# Substitutions in an antibody Fv against an Asp23/Gls24 family protein

The target was a bacterial envelope stress response protein of the Asp23/Gls24 family, or possibly one domain of it. Its site comprised a helix, the preceding loop and neighbouring strands.

Target sequence: MKKSAIEGFVGEKVKENDYLKNSKIAVSLFKNKIKIDIKGEIIPRVEVAQKAQVLEQEIIEGLKSFFGLEHTVKLKVKVNTLSKDDNPKRQRVM

Starting Fv: VH: EVTLKESGPALVKPTQTLTLTCTFSGFSLDNLVVGVGWIRQPPGKALEWLANIYFGDQTVVNPSLKNRLTISKDTSKNQVVLTMTNMDPVDTATYYCARIRTLRFDVWGQGTMVTVSS VL: DIQMTQSPSSLSASVGDRVTITCLASEDINKLLAWYQQKPGKAPKLLIYYASTLQSGVPSRFSGSGSGTDYTLTISSLQPEDFATYYCQQSFNHLWTFGGGTKVEIK

Predicted structure:
């Protein structure tokens, strides 16, 4: 399994969620573990913490169902907080 | 190794404010998908969720206790603090703190019994 | 908010029995449900999360199933150490809720 495919899948999941801005994703493959590091920026809200934990579960399920991976998944999401003054535009409504 | 331990008074008089501290080790709250929650259990009764705290001081409090509960953290000490005002004998319970990971409480403290009586 | 109804509230069983505990959510919780075991005087211990995923170190005789509003914990062959109280807990929304518990006793 190539880590670039895993990174692409995780990137798609992150992009489906508009709460993480300027995200960077790094994947490390080990024999029995997949480590996923996501860095980005958020405006802190209670919904964001809940959604980030749903994202972790979706990544775990997608790695199992689409890639057949049984590895232990270790997800770390480190973010910097944005103030409302530092977020000059909201996501465009389409 | 992940551990959590509750500390605070064992006896509180009615109307007083309870302050409980959860001291943890083996993880930090710098990860958006990790949090700490508080749960209580009156003697012989079911578990009751109280509050969660996450990265960036994001907090959620049980609506039935919203005006009585405050939850905060001190990341320099690896501590989470629960404050509950206007204690009543019905608040007598064992209070637990627990680590949140992927929408569950995966590691629990041993609990601390708090009795509210005159 | 989301209410969790656990049944039965208690049951008596013998070692070797198959035990089934049910948890009903007041609305669809999309498998965002955990099961905990609690022995007297001890903190709860996580058994299962995401309805059916076994926590590391939990014996394989424990299993979880369900979707939507209906969830089940099964112990395939009850052991002496399994006499305890079991709780379900939903995490579908940010206001988490426990079920009322099911006490499993020696017959």
């Amino acid at each position: 399994m190539k880590k670039s495919a895993i990174e692409g899948f995780v990137g798609e999941k992150v992009k489906e969620n508009d709460y993480l801005k300027n995200s960077k994703i790094a994947v490390s493959l080990f024999k029995n573990k997949i480590k996923i590091d996501i860095k980005g920026e958020i405006i802190p809200r209670v919904e964001v913490a809940q959604k980030a934990q749903v994202l972790e579960q979706e990544i775990i399920e997608g790695l199992k169902s689409f890639f057949g991976l049984e590895h232990t998944v270790k997800l770390k999401v480190k973010v910097n907080t944005l103030s409302k003054d530092d977020n000059p535009k909201r996501q465009r409504v389409m | 190794e992940v551990t959590l331990k509750e500390s605070g008074p064992a006896l509180v008089k009615p109307t007083q404010t309870l302050t409980l501290t959860c001291t943890f080790s083996g993880f930090s709250l710098d990860n958006l998908v990790v949090g700490v929650g508080w749960i209580r259990q009156p003697p012989g009764k079911a578990l009751e969720w109280l509050a969660n705290i996450y990265f960036g001081d994001q907090t959620v409090v049980n609506p039935s206790l919203k005006n009585r509960l405050t939850i905060s953290k001190d990341t320099s000490k690896n501590q989470v603090v629960l404050t509950m005002t206007n204690m009543d004998p019905v608040d007598t319970a064992t209070y637990y703190c627990a680590r949140i990971r992927t929408l569950r409480f995966d590691v629990w403290g041993q609990g601390t019994m708090v009795t509210v009586s005159s | 908010d989301i209410q969790m109804t656990q049944s039965p509230s208690s049951l008596s069983a013998s070692v070797g029995d198959r035990v089934t505990i049910t948890c009903l959510a007041s609305e669809d919780i999309n498998k965002l449900l955990a099961w905990y075991q609690q022995k007297p005087g001890k903190a709860p211990k996580l058994l299962i999360y995401y309805a059916s995923t076994l926590q590391s170190g939990v014996p394989s005789r424990f299993s979880g199933s369900g979707s939507g509003t209906d969830y089940t914990l099964t112990i395939s062959s009850l052991q002496p150490e399994d006499f305890a109280t079991y709780y379900c807990q939903q995490s579908f929304n940010h206001l988490w809720t426990f079920g009322g518990g099911t006490k499993v006793e020696i017959k």

All structures and effects on binding described here came from computational prediction, not from experiment. H: and L: mark the binder's heavy and light chains, and unprefixed residues belong to the target. Numbering is sequential along each chain.

At the start, CDR-H1 lay between the helix and the strand around Val77, while CDR-H2 reached the loop at Pro44 to Val46. CDR-H3 faced Gln53 and Glu56 on the helix, and CDR-L3 surrounded Gln50. Each variant was made from and compared with the baseline, the best design up to that point.

## H:V33L and H:T102K

With H:V33L and H:T102K applied, predicted binding was greatly enhanced. H:Leu33 kept the valine's contacts with Ala52, Gln53 and Leu75 and also reached Glu56, Lys76 and Val77. H:Lys102 only grazed the helix, giving up the threonine's hydrogen bond to Glu56. Fuller packing between helix and strand may have helped, but neither substitution was tested alone. Both entered the baseline.

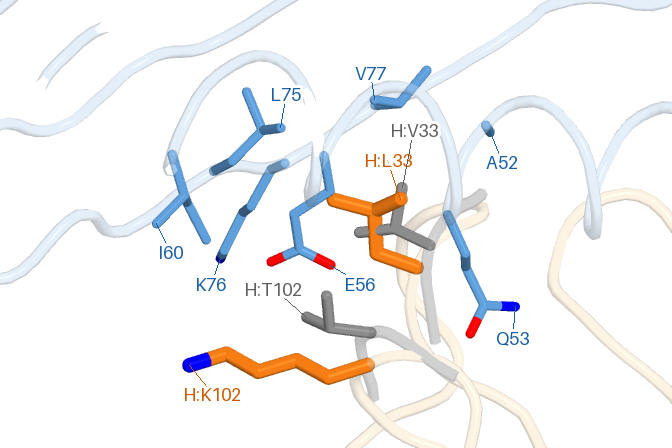
H:V33L and H:T102K, with old side chains in gray, new ones in orange and target residues, including Ala52, Glu56 and Val77, in blue. These views use one predicted model apiece and draw its polar contacts as dashes; the description keeps to bonds found in a majority of the models.

## H:Y54F, H:I100L and H:L103V

In this variant, modelled recognition of the target was much poorer. H:Phe54 met Ala49 as the tyrosine had, and H:Leu100 lost a marginal contact with Gln53. H:Val103 lay against Ala49, Gln50 and Gln53, without the leucine's Val54 contact or backbone hydrogen bond to Gln53. The binder shifted on the target, perhaps because altered branching reshaped CDR-H3.

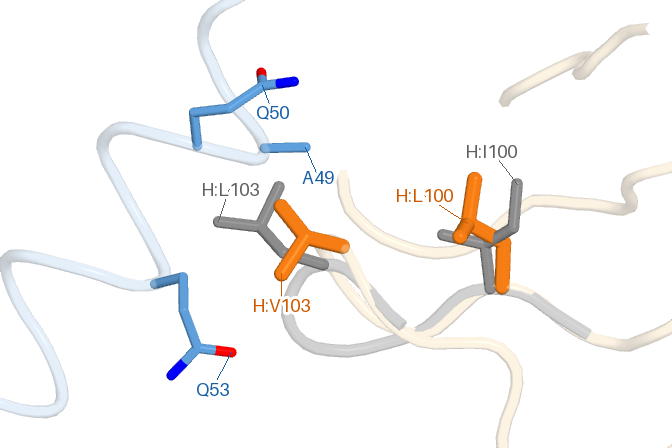
H:L103V and H:I100L near Ala49, Gln50 and Gln53, with the old binder overlaid on the new pose.

## H:L103I and L:F92S

Carrying H:L103I and L:F92S, the binder was predicted to be severely impaired. H:Ile103 preserved the leucine's contacts with Gln53 and Val54, whereas L:Ser92 lost the backbone hydrogen bond to Gln50. Elsewhere, H:Leu32 no longer packed against Val77. These modest changes did not readily explain so large a drop.

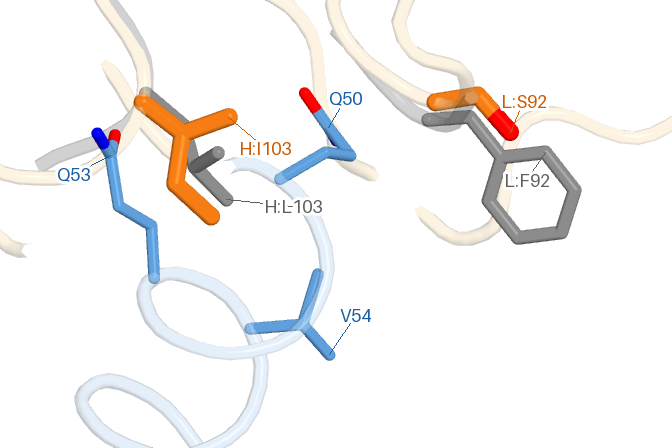
H:L103I and L:F92S beside Gln50, Gln53 and Val54.

## H:N31Y and H:T59Y

Given H:N31Y and H:T59Y, the model expected sharply diminished binding. H:Asn31 had touched Lys76 and hydrogen-bonded to the Val77 backbone, but tyrosine found no lasting contact. The adjacent backbone bond between H:Leu32 and Val77 also disappeared, while H:Tyr59 remained as peripheral as the threonine. A loosened hold on the strand seemed the likeliest cause.

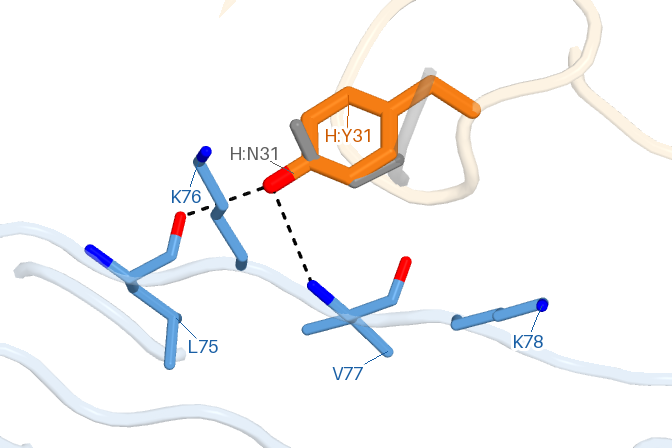
H:N31Y with Leu75, Lys76, Val77 and Lys78.

## H:L32I, H:Q58Y and L:S91Q

The prediction for these substitutions amounted to a major setback. In the baseline, H:Leu32 nestled against Ala49, Ala52, Val77 and Val79, H:Gln58 skimmed the target loop, and the L:Ser91 backbone bonded to Gln50. The variant could not be placed reliably, so the damage could not be traced to one position.

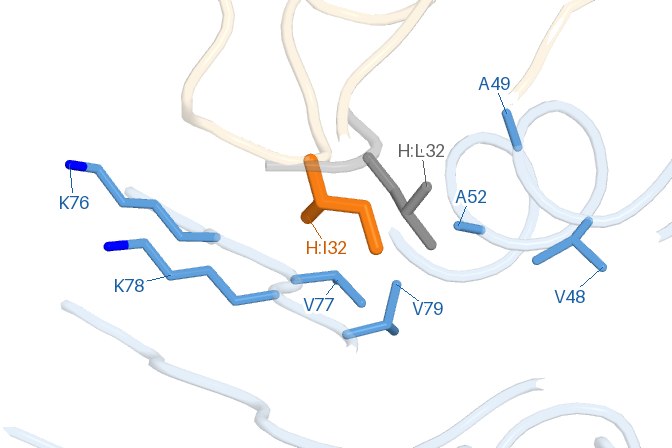
H:L32I among Ala49, Ala52, Val77 and Val79, with the variant overlaid on the baseline pose.

## L:H94F

With L:H94F applied, computed binding was reduced. Phenylalanine retained the histidine's contacts with Val46 and Gln50 but not Glu47, and CDR-H1 lost contacts with Lys76 and Val77. A polar ring may have been the better neighbour for the glutamate.

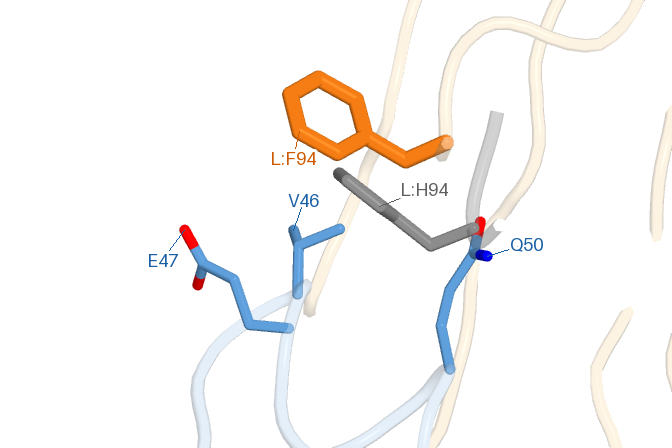
L:H94F next to Val46, Glu47 and Gln50.

## H:L32G

In the H:L32G variant, predicted recognition was far poorer. No dependable complex emerged. Glycine removed the hydrophobic side chain that bridged helix and strand, and its flexibility may also have unsettled the backbone pairing with Val77.

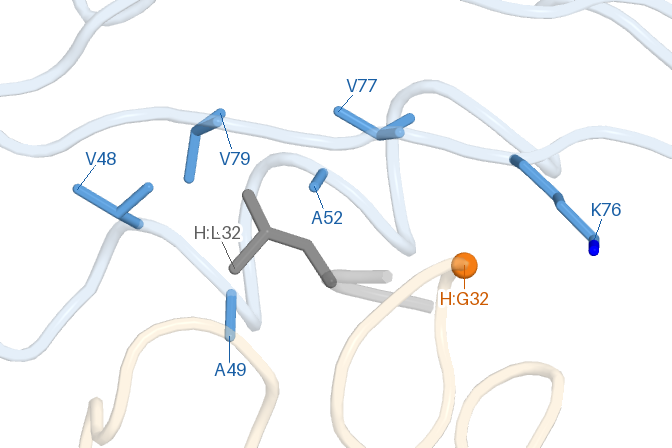
H:L32G near Ala49, Ala52, Val77 and Val79, with the variant superimposed on the baseline pose.

## H:L33Y

Carrying H:L33Y, the binder was strongly impaired in modelled binding. Tyrosine kept most of the leucine's partners but lost Ala52. Nearby, H:Asp30 lost its salt bridge to Lys76, and H:Asn31 its packing against Lys76 and Val77. The ring was probably too bulky to fit without displacing CDR-H1.

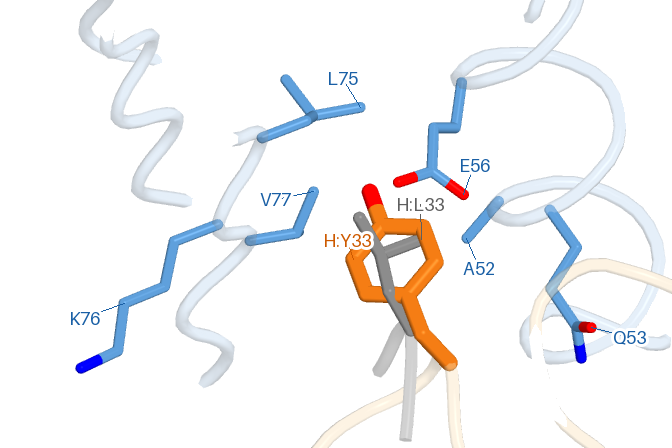
H:L33Y with Ala52, Gln53, Glu56 and Leu75 to Val77.

## H:Y54Q and H:T59W

Given H:Y54Q and H:T59W, the model expected greatly diminished binding. H:Tyr54 had covered Ala49, and H:Thr59 had only brushed Val46. The variant's placement was too uncertain to read contacts from; either the lost aromatic surface or the added bulk could have disturbed CDR-H2.

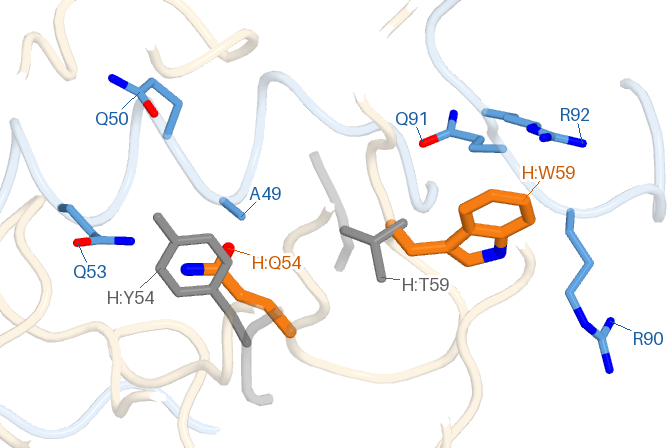
H:T59W and H:Y54Q with Ala49, Gln50, Gln53 and Arg90 to Arg92.

## H:R101K and H:L103F

In summary, H:R101K with H:L103F was a large predicted setback. H:Arg101 had formed a salt bridge with Glu56, and H:Leu103 had rested against Gln53 and Val54. Lysine preserved the charge, so crowding by phenylalanine was plausible, but there was no trustworthy structure in which to check this.

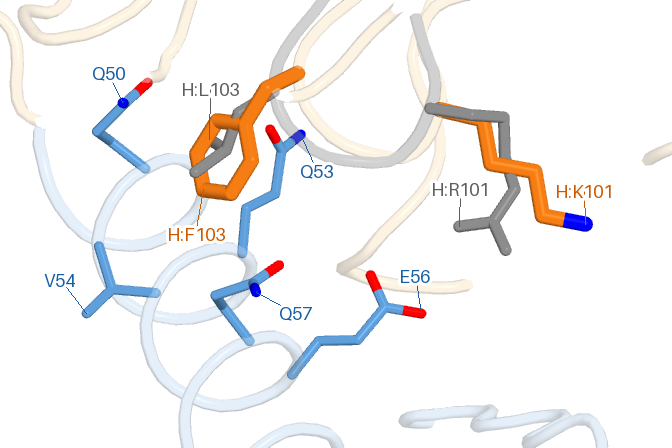
H:L103F and H:R101K facing Gln53, Val54 and Glu56.

## H:L33N

With H:L33N applied, binding was predicted to weaken. Asparagine hydrogen-bonded to Glu56 and to the backbones of Ala52 and Val77, but the leucine's broad packing shrank to Ala52 and Leu75. The new bonds apparently did not repay the cost of burying a polar amide.

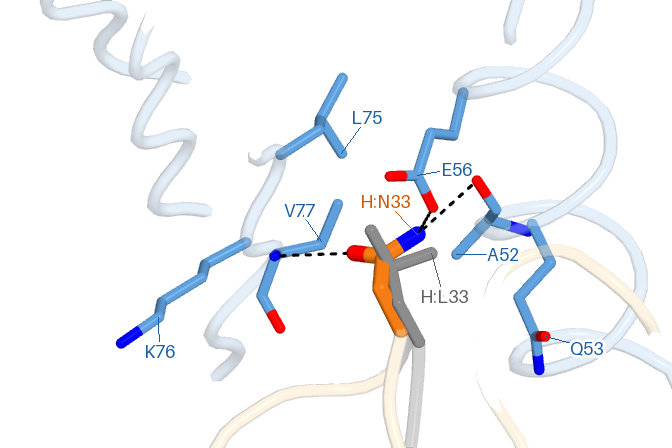
H:L33N among Ala52, Glu56, Leu75 and Val77.

## H:R101G

In the H:R101G variant, computed recognition was better. The arginine's salt bridge with Glu56 vanished, and glycine scarcely reached Gln53, but H:Lys102 now settled against Glu56. Removing a bulky, like-charged neighbour may have freed the lysine, or glycine may have relaxed the loop. The substitution joined the baseline.

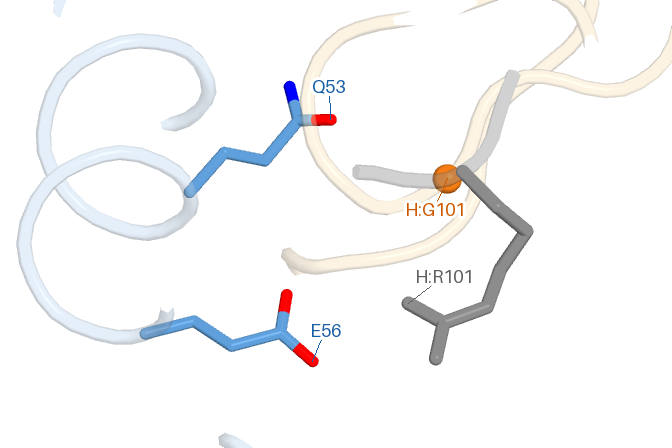
H:R101G beside Gln53 and Glu56.

## H:L33V, L:L32Y and L:F92G

Carrying these substitutions, the binder was improved in predicted binding. L:Tyr32 lay against Val54 and Gln57, where leucine had hardly reached Val54. L:Gly92 lost the backbone bond to Gln50, but L:Asn93 supplied one instead. H:Val33 returned to its narrower starting contacts, while H:Asn31 regained a bond to the Leu75 backbone and H:Lys102 formed a salt bridge with Glu56.

Better coverage of the helix may have outweighed the lost packing, although the contributions were not separated. All three were carried forward.

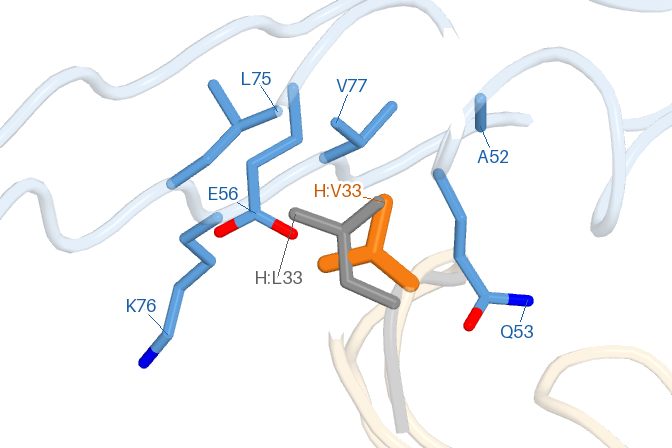
H:L33V with Ala52, Gln53, Glu56 and Leu75 to Val77.

## H:K102N, L:S91L and L:N93Y

Given these substitutions, the model expected much weaker binding. H:Asn102 still touched Glu56 and bonded to Gln57, but lacked the lysine's salt bridge and its hydrogen bonds with Gln53 and Val73. L:Leu91 and L:Tyr93 both lost backbone bonds to Gln50, and the binder moved. Polar anchoring appeared to have suffered in both chains.

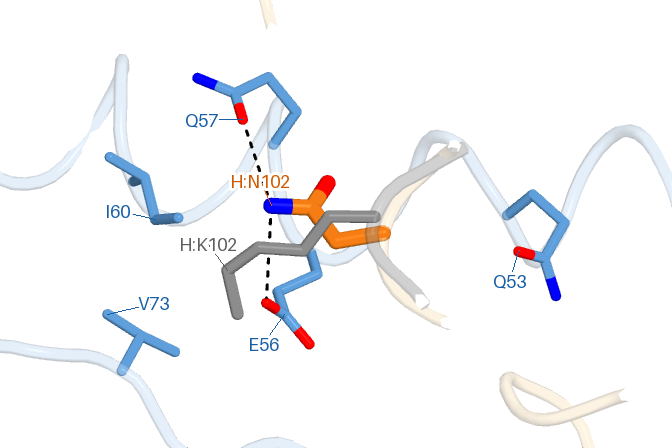
H:K102N near Gln53, Glu56, Gln57 and Val73.

## L:Y50H

The prediction for L:Y50H amounted to a roughly neutral change. Tyrosine had packed against Gln57 and Glu61; histidine hydrogen-bonded to both and still leaned on Gln57. Polar bonding may have offset the smaller ring. The baseline kept tyrosine.

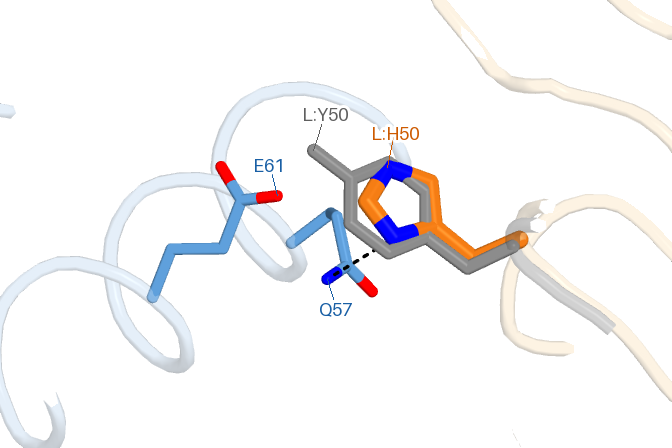
L:Y50H alongside Gln57 and Glu61.

## H:I100E

With H:I100E applied, expected binding fell steeply. H:Ile100 had made only glancing contact with Gln53, and the variant gave no reliable pose, so contacts did not explain the result. The isoleucine may have supported CDR-H3 from within, a role poorly suited to a charged side chain.

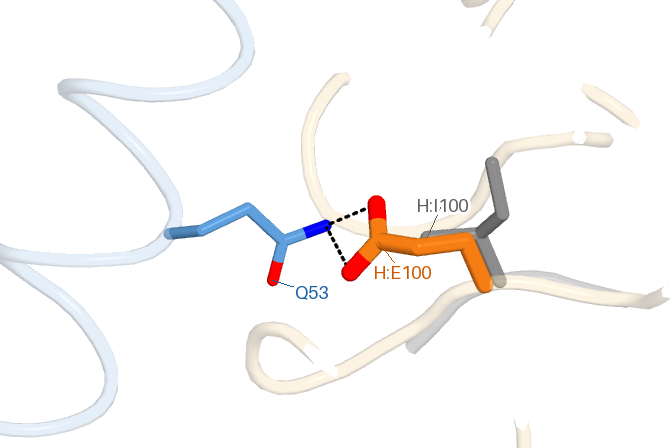
H:I100E near Gln53.

## H:F55W and L:W96N

In this variant, modelled recognition was far poorer. H:Trp55 kept the phenylalanine's Val79 contact and added Ile42, Asn80 and Thr81. L:Asn96, however, lost the tryptophan's hydrogen bond to Gln50, and CDR-H1 contacts rearranged. Either the weakened hold on Gln50 or the larger CDR-H2 ring could have been responsible.

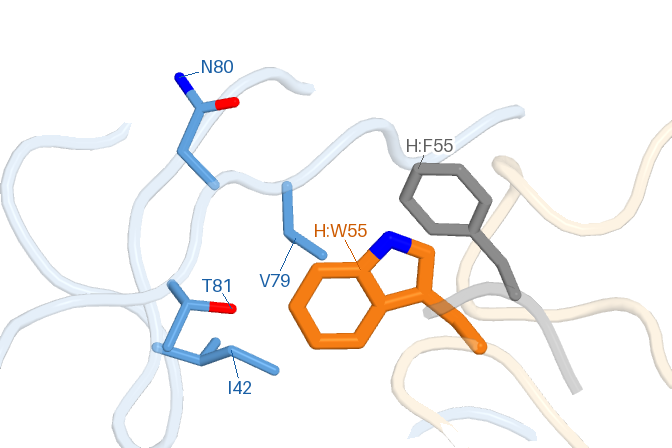
H:F55W with Ile42, Val79, Asn80 and Thr81.

## H:N31D and L:Y50A

Carrying H:N31D and L:Y50A, the binder was essentially unchanged in predicted binding. H:Asp31 traded hydrogen bonds to the strand backbone for packing along Lys76, Val77 and Lys78. L:Ala50 surrendered the tyrosine's packing against Gln57 and Glu61, and H:Lys102 lost its salt bridge. An acid near the strand's lysines may have compensated. Neither substitution was kept.

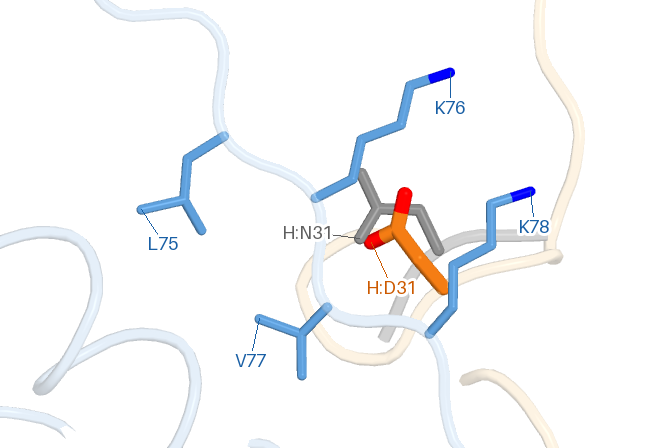
H:N31D along Leu75, Lys76, Val77 and Lys78.

## The resulting design

The best design came from the H:L33V, L:L32Y and L:F92G variant and was predicted to bind far better than the start, with a confidently modelled interface. Its net substitutions were H:R101G, H:T102K, L:L32Y and L:F92G.

Final Fv: VH: EVTLKESGPALVKPTQTLTLTCTFSGFSLDNLVVGVGWIRQPPGKALEWLANIYFGDQTVVNPSLKNRLTISKDTSKNQVVLTMTNMDPVDTATYYCARIGKLRFDVWGQGTMVTVSS VL: DIQMTQSPSSLSASVGDRVTITCLASEDINKYLAWYQQKPGKAPKLLIYYASTLQSGVPSRFSGSGSGTDYTLTISSLQPEDFATYYCQQSGNHLWTFGGGTKVEIK

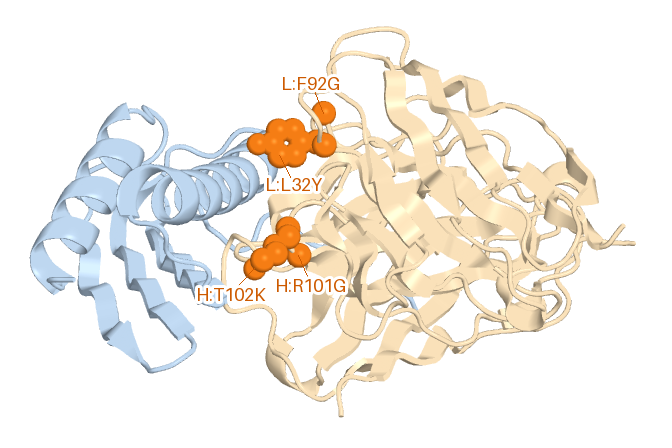
The final complex, with the target in pale blue, the binder in pale orange and side chains that differ from the start as orange spheres.

## What the target wanted from a binder

Between helix and strand, the predictions favored aliphatic side chains: H:Leu32, whose backbone paired with Val77, and valine or leucine at H:33. Beside them, H:31 appeared to suit a small polar residue, asparagine or possibly aspartate.

Along the helix, they favored H:Gly101 beside H:Lys102 at Glu56, with H:Leu103 and L:Tyr32 covering Val54, although only the glycine was tested alone. Gln50 was held by the CDR-L3 backbone and L:Trp96, with histidine preferred to phenylalanine at L:94. Position L:50 was comparatively tolerant.

The predictions argued against glycine at H:32, tyrosine or asparagine at H:33, and glutamate at H:100. Every combination that replaced H:Tyr54, H:Leu103, L:Ser91 or L:Trp96 also fared badly, though no single substitution could be blamed. Extra bulk or extra hydrogen bonds were no dependable substitute for a close fit between helix and strand.